The target was a nuclear transport factor 2 family protein from an unclassified Nocardia, possibly a single domain of it: MTATAQQRADIIDAATRLFWFIDIRDWDAFPGVFAEVVTLDYSSIWGGEPATVTPAQIRADWEKLIGSFDATQHLLGNHLVTVDGDHAELTAVFQAVHILANRFGSPRWTLGGTYRIGLHLVGGQWKVDSMVMTAQWADGNKDILTLASGGQRPAAA

The starting binder was a 63-residue minibinder: MVTDEDFFAYYREFRKPDGTKASILEFLEIKYRFLEEHGVDSSQLGLDSDELYDRANERLGYN

The site centred on a target helix bearing Lys142, Asp143, Thr146 and Leu147, with Phe104 and Gly150 in nearby loops. From the binder's second helix, Ile24 rested on Thr146, Leu25 on Leu147 and Gly150, Leu28 on Phe104, Asp143 and Thr146, and Tyr32 on Phe104. Target Asp143 formed a salt bridge with binder Lys31 and hydrogen bonds with Tyr32 and Ser49, while Asp50, in the binder's third helix, paired with target Lys142.

Every structure and outcome here was computed, and none was measured in the laboratory. Each step edited the best design so far, called the template, and was compared with it.

## Step 1: E29D and S49R

When E29D and S49R were introduced, the predicted complex was much weaker, with no reliable pose. Binder Glu29 had only grazed target Arg103 and Phe104, whereas Ser49 had hydrogen-bonded to Asp143. Arginine may have been too bulky to replace that serine, although the edits were not separated.

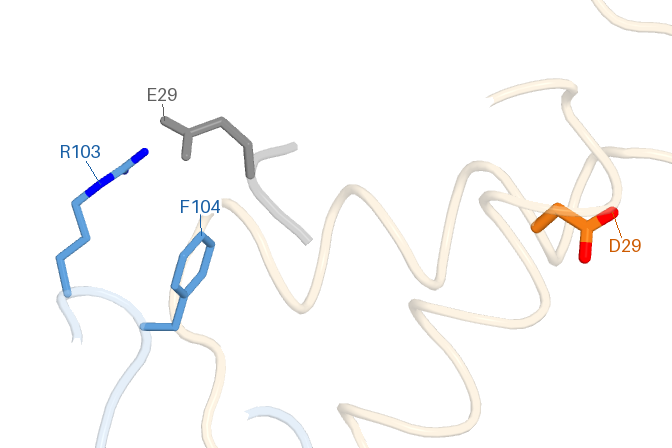
E29D overlaid on the template's pose near Arg103 and Phe104, with the old side chain gray, the new one orange and target residues blue. Throughout, dashed lines are the polar contacts of just the one model drawn; a bond that most other predictions lack is treated as absent in the text.

## Step 2: L25E

Introducing L25E raised predicted binding, and the variant became the template. The glutamate gave up leucine's packing, merely brushing target Arg103, Phe104 and Leu147, and the pose shifted. Binder Ile24 reached Gly150, Glu29 settled against Arg103, Leu28 left Thr146, and Asp48 replaced Asp50 as the partner of Lys142. The benefit probably came from this repositioning.

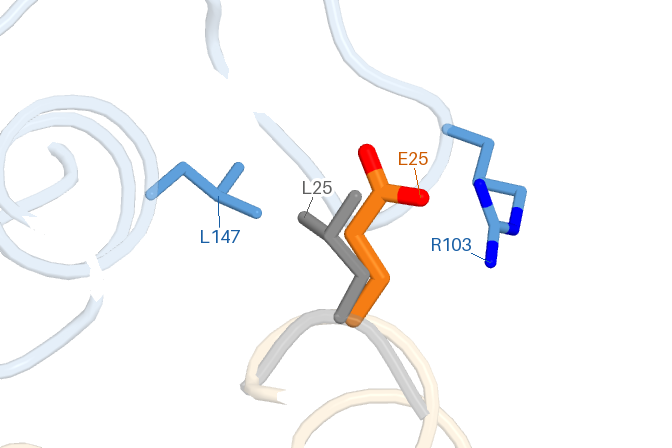
L25E near target Arg103 and Leu147, with the old binder overlaid on the new pose.

## Step 3: I24M and D48N

Modelled binding after I24M and D48N was far weaker, and the binder could not be placed with confidence. Ile24 had lain against target Thr146 and Gly150, and Asp48 had paired with Lys142. Either the longer methionine or the charge lost with asparagine could have been responsible.

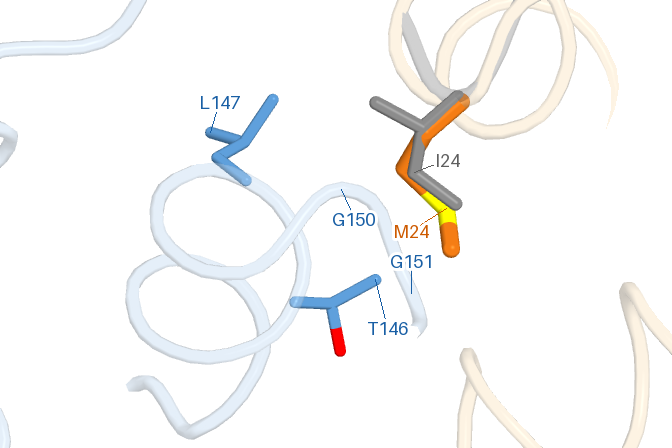
I24M overlaid on the template's pose beside target Thr146, Leu147, Gly150 and Gly151.

## Step 4: S49K and D50H

With S49K and D50H, predicted binding deteriorated sharply relative to the template, leaving no dependable pose. Binder Ser49 had hydrogen-bonded to target Asp143 and Asp50 to Thr146, both from close against the target helix. As in step 1, a long basic residue at 49 may not have fitted, despite the acid opposite.

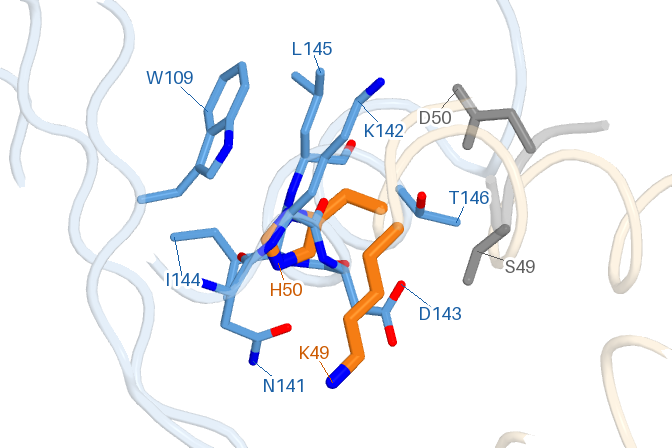
S49K and D50H overlaid on the template's pose, facing target Lys142, Asp143, Leu145 and Thr146.

## Step 5: L28F and D50E

When L28F and D50E were introduced, the modelled complex was weaker. Binder Phe28 kept leucine's contacts with target Phe104, Asp143 and Leu147 and added Thr146. However, Glu50 lost aspartate's hydrogen bond and packing with Thr146, retaining only Gly151, and Tyr32 no longer packed against Asp143. These losses may have outweighed the ring's added reach.

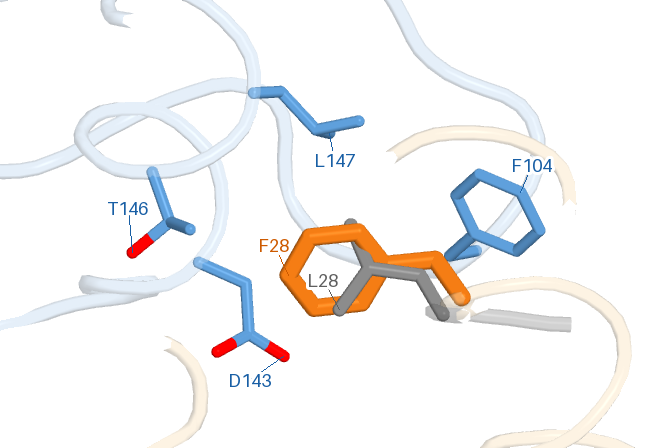
L28F among target Phe104, Asp143, Thr146 and Leu147.

## Step 6: Y32I

Introducing Y32I greatly lowered predicted binding, and no convincing pose emerged. Binder Tyr32 had leaned on target Phe104 and Asp143 while hydrogen-bonding to the latter. Isoleucine has neither the ring nor the hydroxyl, so it presumably could not serve both neighbours.

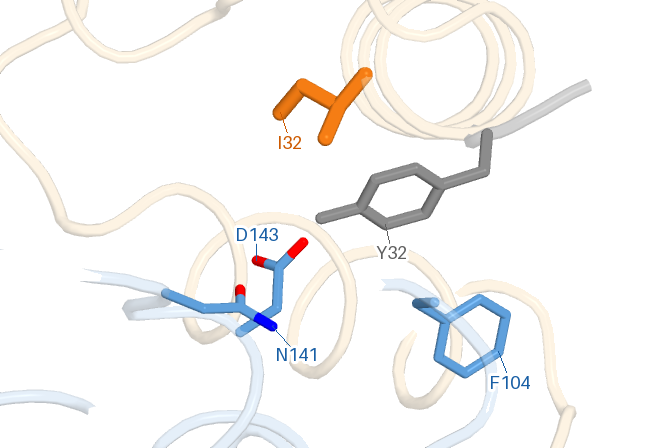
Y32I overlaid on the template's pose near target Phe104, Asn141 and Asp143.

## Step 7: E25N and S49G

Computed binding after E25N and S49G was weaker, and the pose was uncertain. Binder Glu25 had made only glancing contacts, but Ser49 had bonded to target Asp143 and touched Thr146. Glycine lacks the hydroxyl and tends to loosen helices, making it a plausible cause, though the two edits were not tested apart.

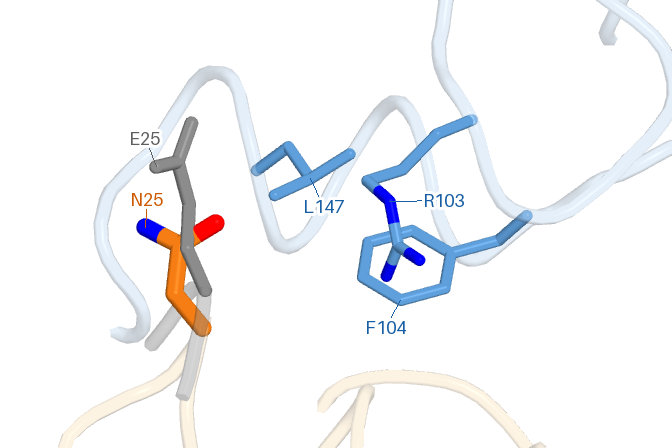
E25N near target Arg103, Phe104 and Leu147.

## Step 8: I24V and D50M

With I24V and D50M, predicted binding improved, and both were carried forward. Binder Val24 added target Leu147 to isoleucine's contacts with Thr146 and Gly150. Met50 surrendered the hydrogen bond to Thr146 but still packed there and on Gly151, and now reached Trp46 and Leu145. A flexible nonpolar chain seemed to suit that hydrophobic patch, although valine may have shared the credit.

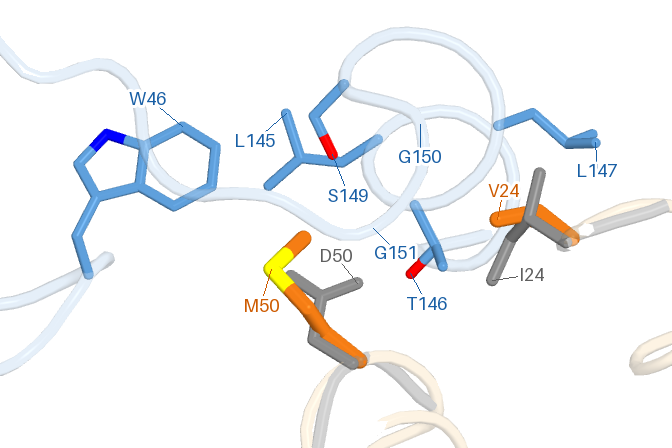
I24V and D50M against target Trp46, Leu145, Thr146, Leu147, Gly150 and Gly151.

## Step 9: K31N

When K31N was introduced, the predicted complex was far weaker and lacked a trustworthy pose. Binder Lys31 had formed a salt bridge with target Asp143. Asparagine is shorter and neutral, which suggested that reach and positive charge mattered here.

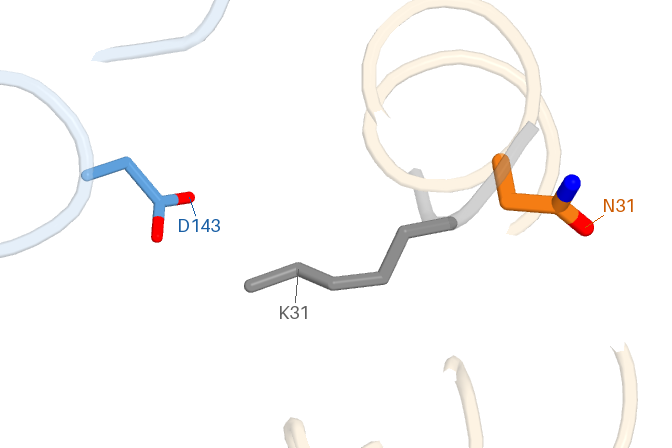
K31N overlaid on the template's pose opposite target Asp143.

## Step 10: E29D and S42E

Introducing E29D and S42E raised modelled binding, giving a new template. Binder Asp29 kept glutamate's salt bridge with target Arg103 and its contact with Phe104, though not its packing against Arg103. Glu25 came to rest on Phe104, and Ser49 left Thr146. Glu42, replacing a loop serine with no steady contact, brought a like charge near Asp143, so the contacts did not clearly explain the gain. The result cast further suspicion on S49R in step 1, although the template had since changed.

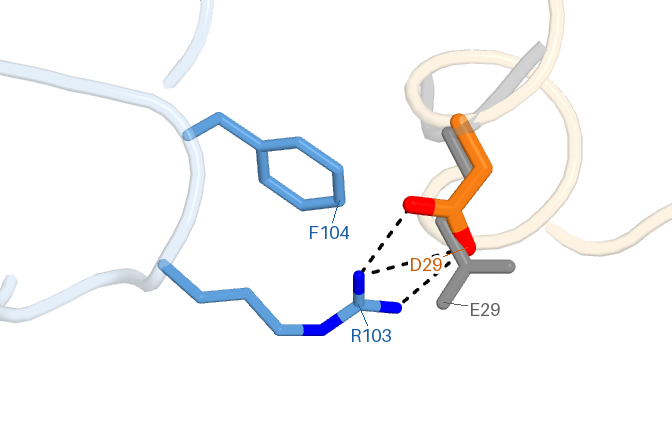
E29D beside target Arg103 and Phe104.

## Step 11: P17K, F27M and R55E

Predicted binding after P17K, F27M and R55E was stronger, and all three were kept. Binder positions 17 and 55 had no lasting target contact before or after, and Met27 just skimmed Thr146 where phenylalanine had made no steady contact. The interface did not account for the improvement, which may have arisen within the binder's fold.

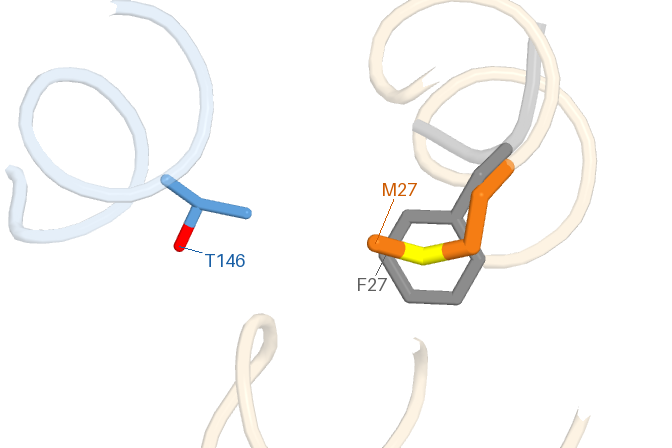
F27M near target Thr146.

## Step 12: L28T

With L28T, computed binding deteriorated greatly relative to the template. Binder Leu28 had spanned target Phe104, Asp143 and Leu147, whereas threonine reached only Phe104, although Ser49 regained Thr146. The smaller, polar side chain probably left the middle of the interface underfilled.

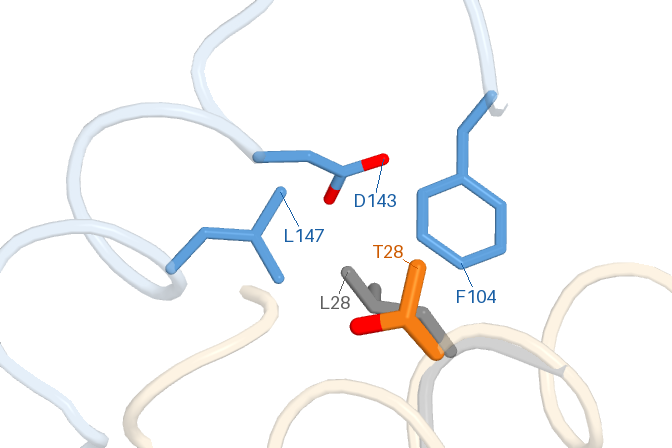
L28T facing target Phe104, Asp143 and Leu147.

## Step 13: L28F and Y53W

When L28F and Y53W were introduced, the modelled complex was much weaker. Binder Phe28 again added target Thr146, and Trp53 lay on Gly151 as tyrosine had, but Met50 lost Leu145. The larger rings may have wedged the surfaces apart. Both variants containing Phe28 had now fallen behind, though neither isolated it.

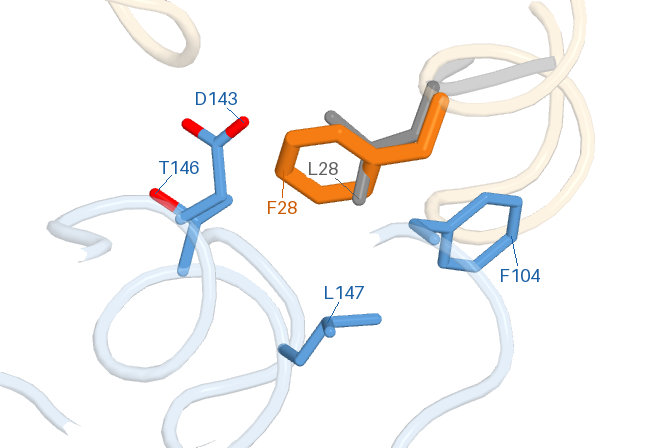
L28F with target Phe104, Asp143, Thr146 and Leu147.

## Step 14: L28R

Introducing L28R sharply lowered predicted binding and left the pose unresolved. Arginine might have paired with target Asp143, but binder Leu28 had also lain against Phe104 and Leu147. A long, charged side chain was probably ill suited to those nonpolar neighbours.

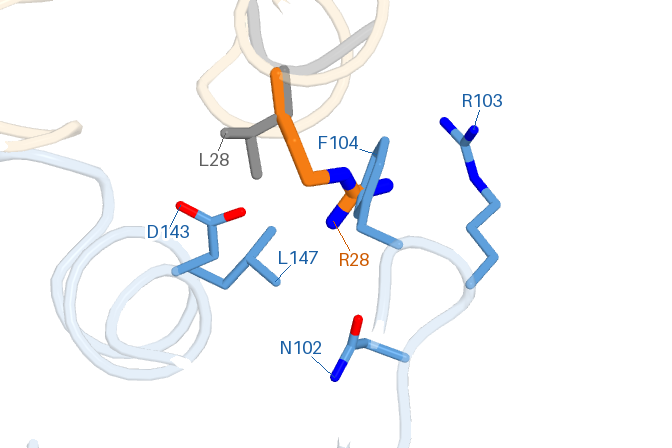
L28R overlaid on the template's pose near target Arg103, Phe104, Asp143 and Leu147.

## Step 15: K21Y and D29N

Modelled binding after K21Y and D29N was far weaker. Binder Asn29 stayed on target Phe104, but the salt bridge with Arg103 became a hydrogen bond, and Glu25 now touched that arginine. In the binder's loop, Tyr21 lost lysine's faint contact with Gln152. Removing the charge at 29 seemed the likelier cause.

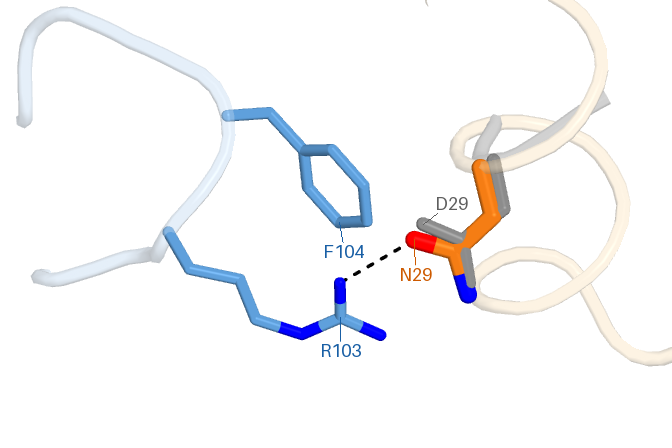
D29N beside target Arg103 and Phe104.

## Step 16: V24S and K31R

With V24S and K31R, predicted binding deteriorated. Binder Arg31 preserved the salt bridge with target Asp143. Ser24 kept Thr146 and Gly150 and hydrogen-bonded to the Thr146 backbone, but lost Leu147. Glu25 picked up Leu147, and Ser49 bonded to and packed against Thr146. These additions apparently did not offset the loss of valine's nonpolar surface, or some cost of the larger arginine.

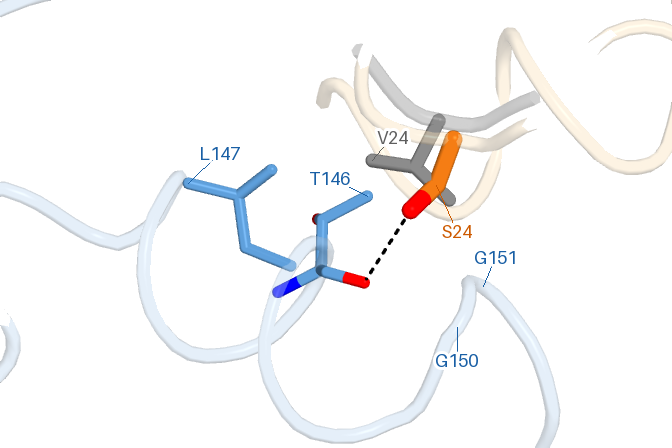
V24S against target Thr146, Leu147, Gly150 and Gly151.

## Step 17: M50Y

When M50Y was introduced, the computed complex was weaker. Binder Tyr50 made a backbone hydrogen bond with target Thr146 and lay along Gly151, Gln152 and Arg153, abandoning methionine's packing on Trp46, Leu145 and Thr146. This single edit supported the inference that the hydrophobic patch was worth more than the neighbouring loop.

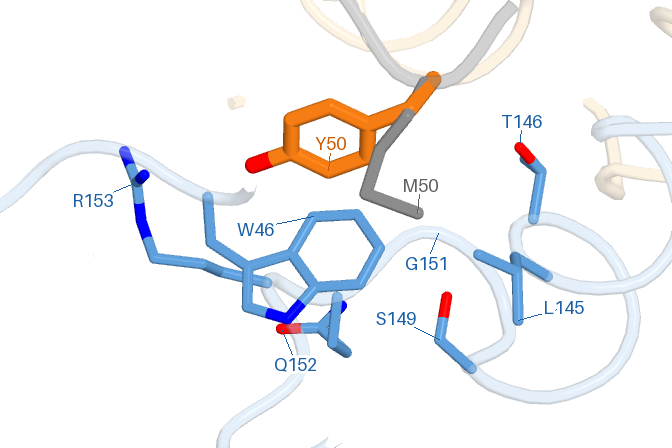
M50Y with target Trp46, Leu145, Thr146, Gly151, Gln152 and Arg153.

## Step 18: K21L and D29L

Introducing K21L and D29L greatly lowered predicted binding. Binder Leu29 packed against target Arg103 and Phe104 but could not form the salt bridge. Leu21 lost the light touch on Gln152, and Ser49 regained Thr146. As in step 15, the result pointed to a need for an acid at 29, but both variants also removed Lys21.

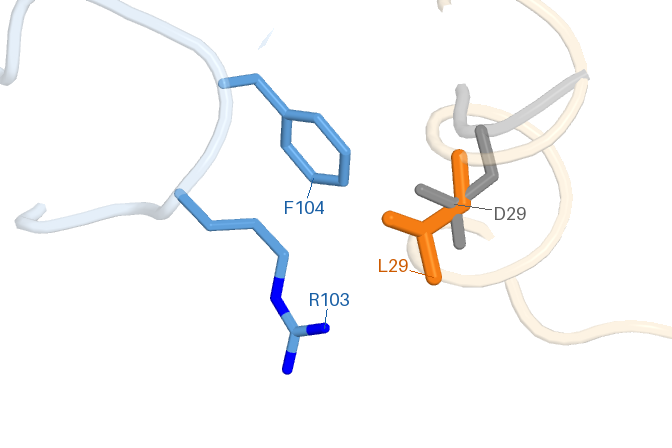
D29L beside target Arg103 and Phe104.

## What the predictions favoured

The best design was the template from step 11, carrying P17K, I24V, L25E, F27M, E29D, S42E, D50M and R55E. Its modelled interface was confident, and its predicted binding was far stronger than that of the starting binder.

Its sequence was: MVTDEDFFAYYREFRKKDGTKASVEEMLDIKYRFLEEHGVDESQLGLDSMELYDEANERLGYN

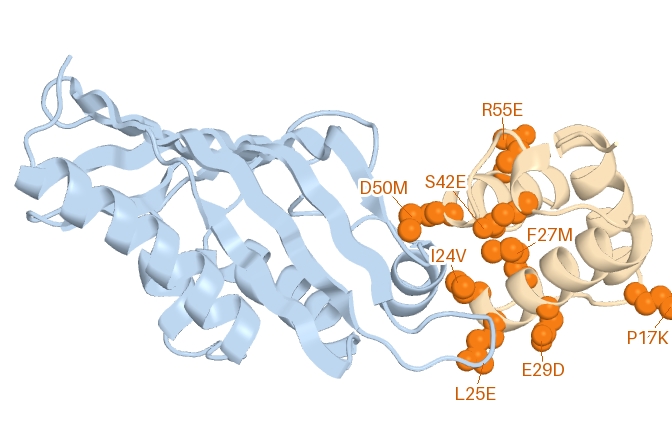
The final complex, with the target pale blue, the binder pale orange and side chains that differ from the start as orange spheres.

The predictions favoured nonpolar side chains of moderate size at the centre of the binder's face: valine at 24 against target Thr146, Leu147 and Gly150, leucine at 28 between Phe104 and Leu147, and methionine at 50 reaching Trp46 and Leu145. Target Asp143 was best met by a positive charge at 31, tyrosine at 32 and the small hydroxyl of Ser49. Acids at 29 and 48 complemented target Arg103 and Lys142, though neither was tested alone, and glutamate was preferred to leucine at 25.

The clearest things to avoid were threonine or arginine at 28, asparagine at 31, isoleucine at 32 and tyrosine at 50. Paired edits also argued against enlarging 28, replacing Ser49 or neutralising either acid. Added contacts did not reliably improve predicted binding when they came at the expense of hydrophobic packing or a charge pair.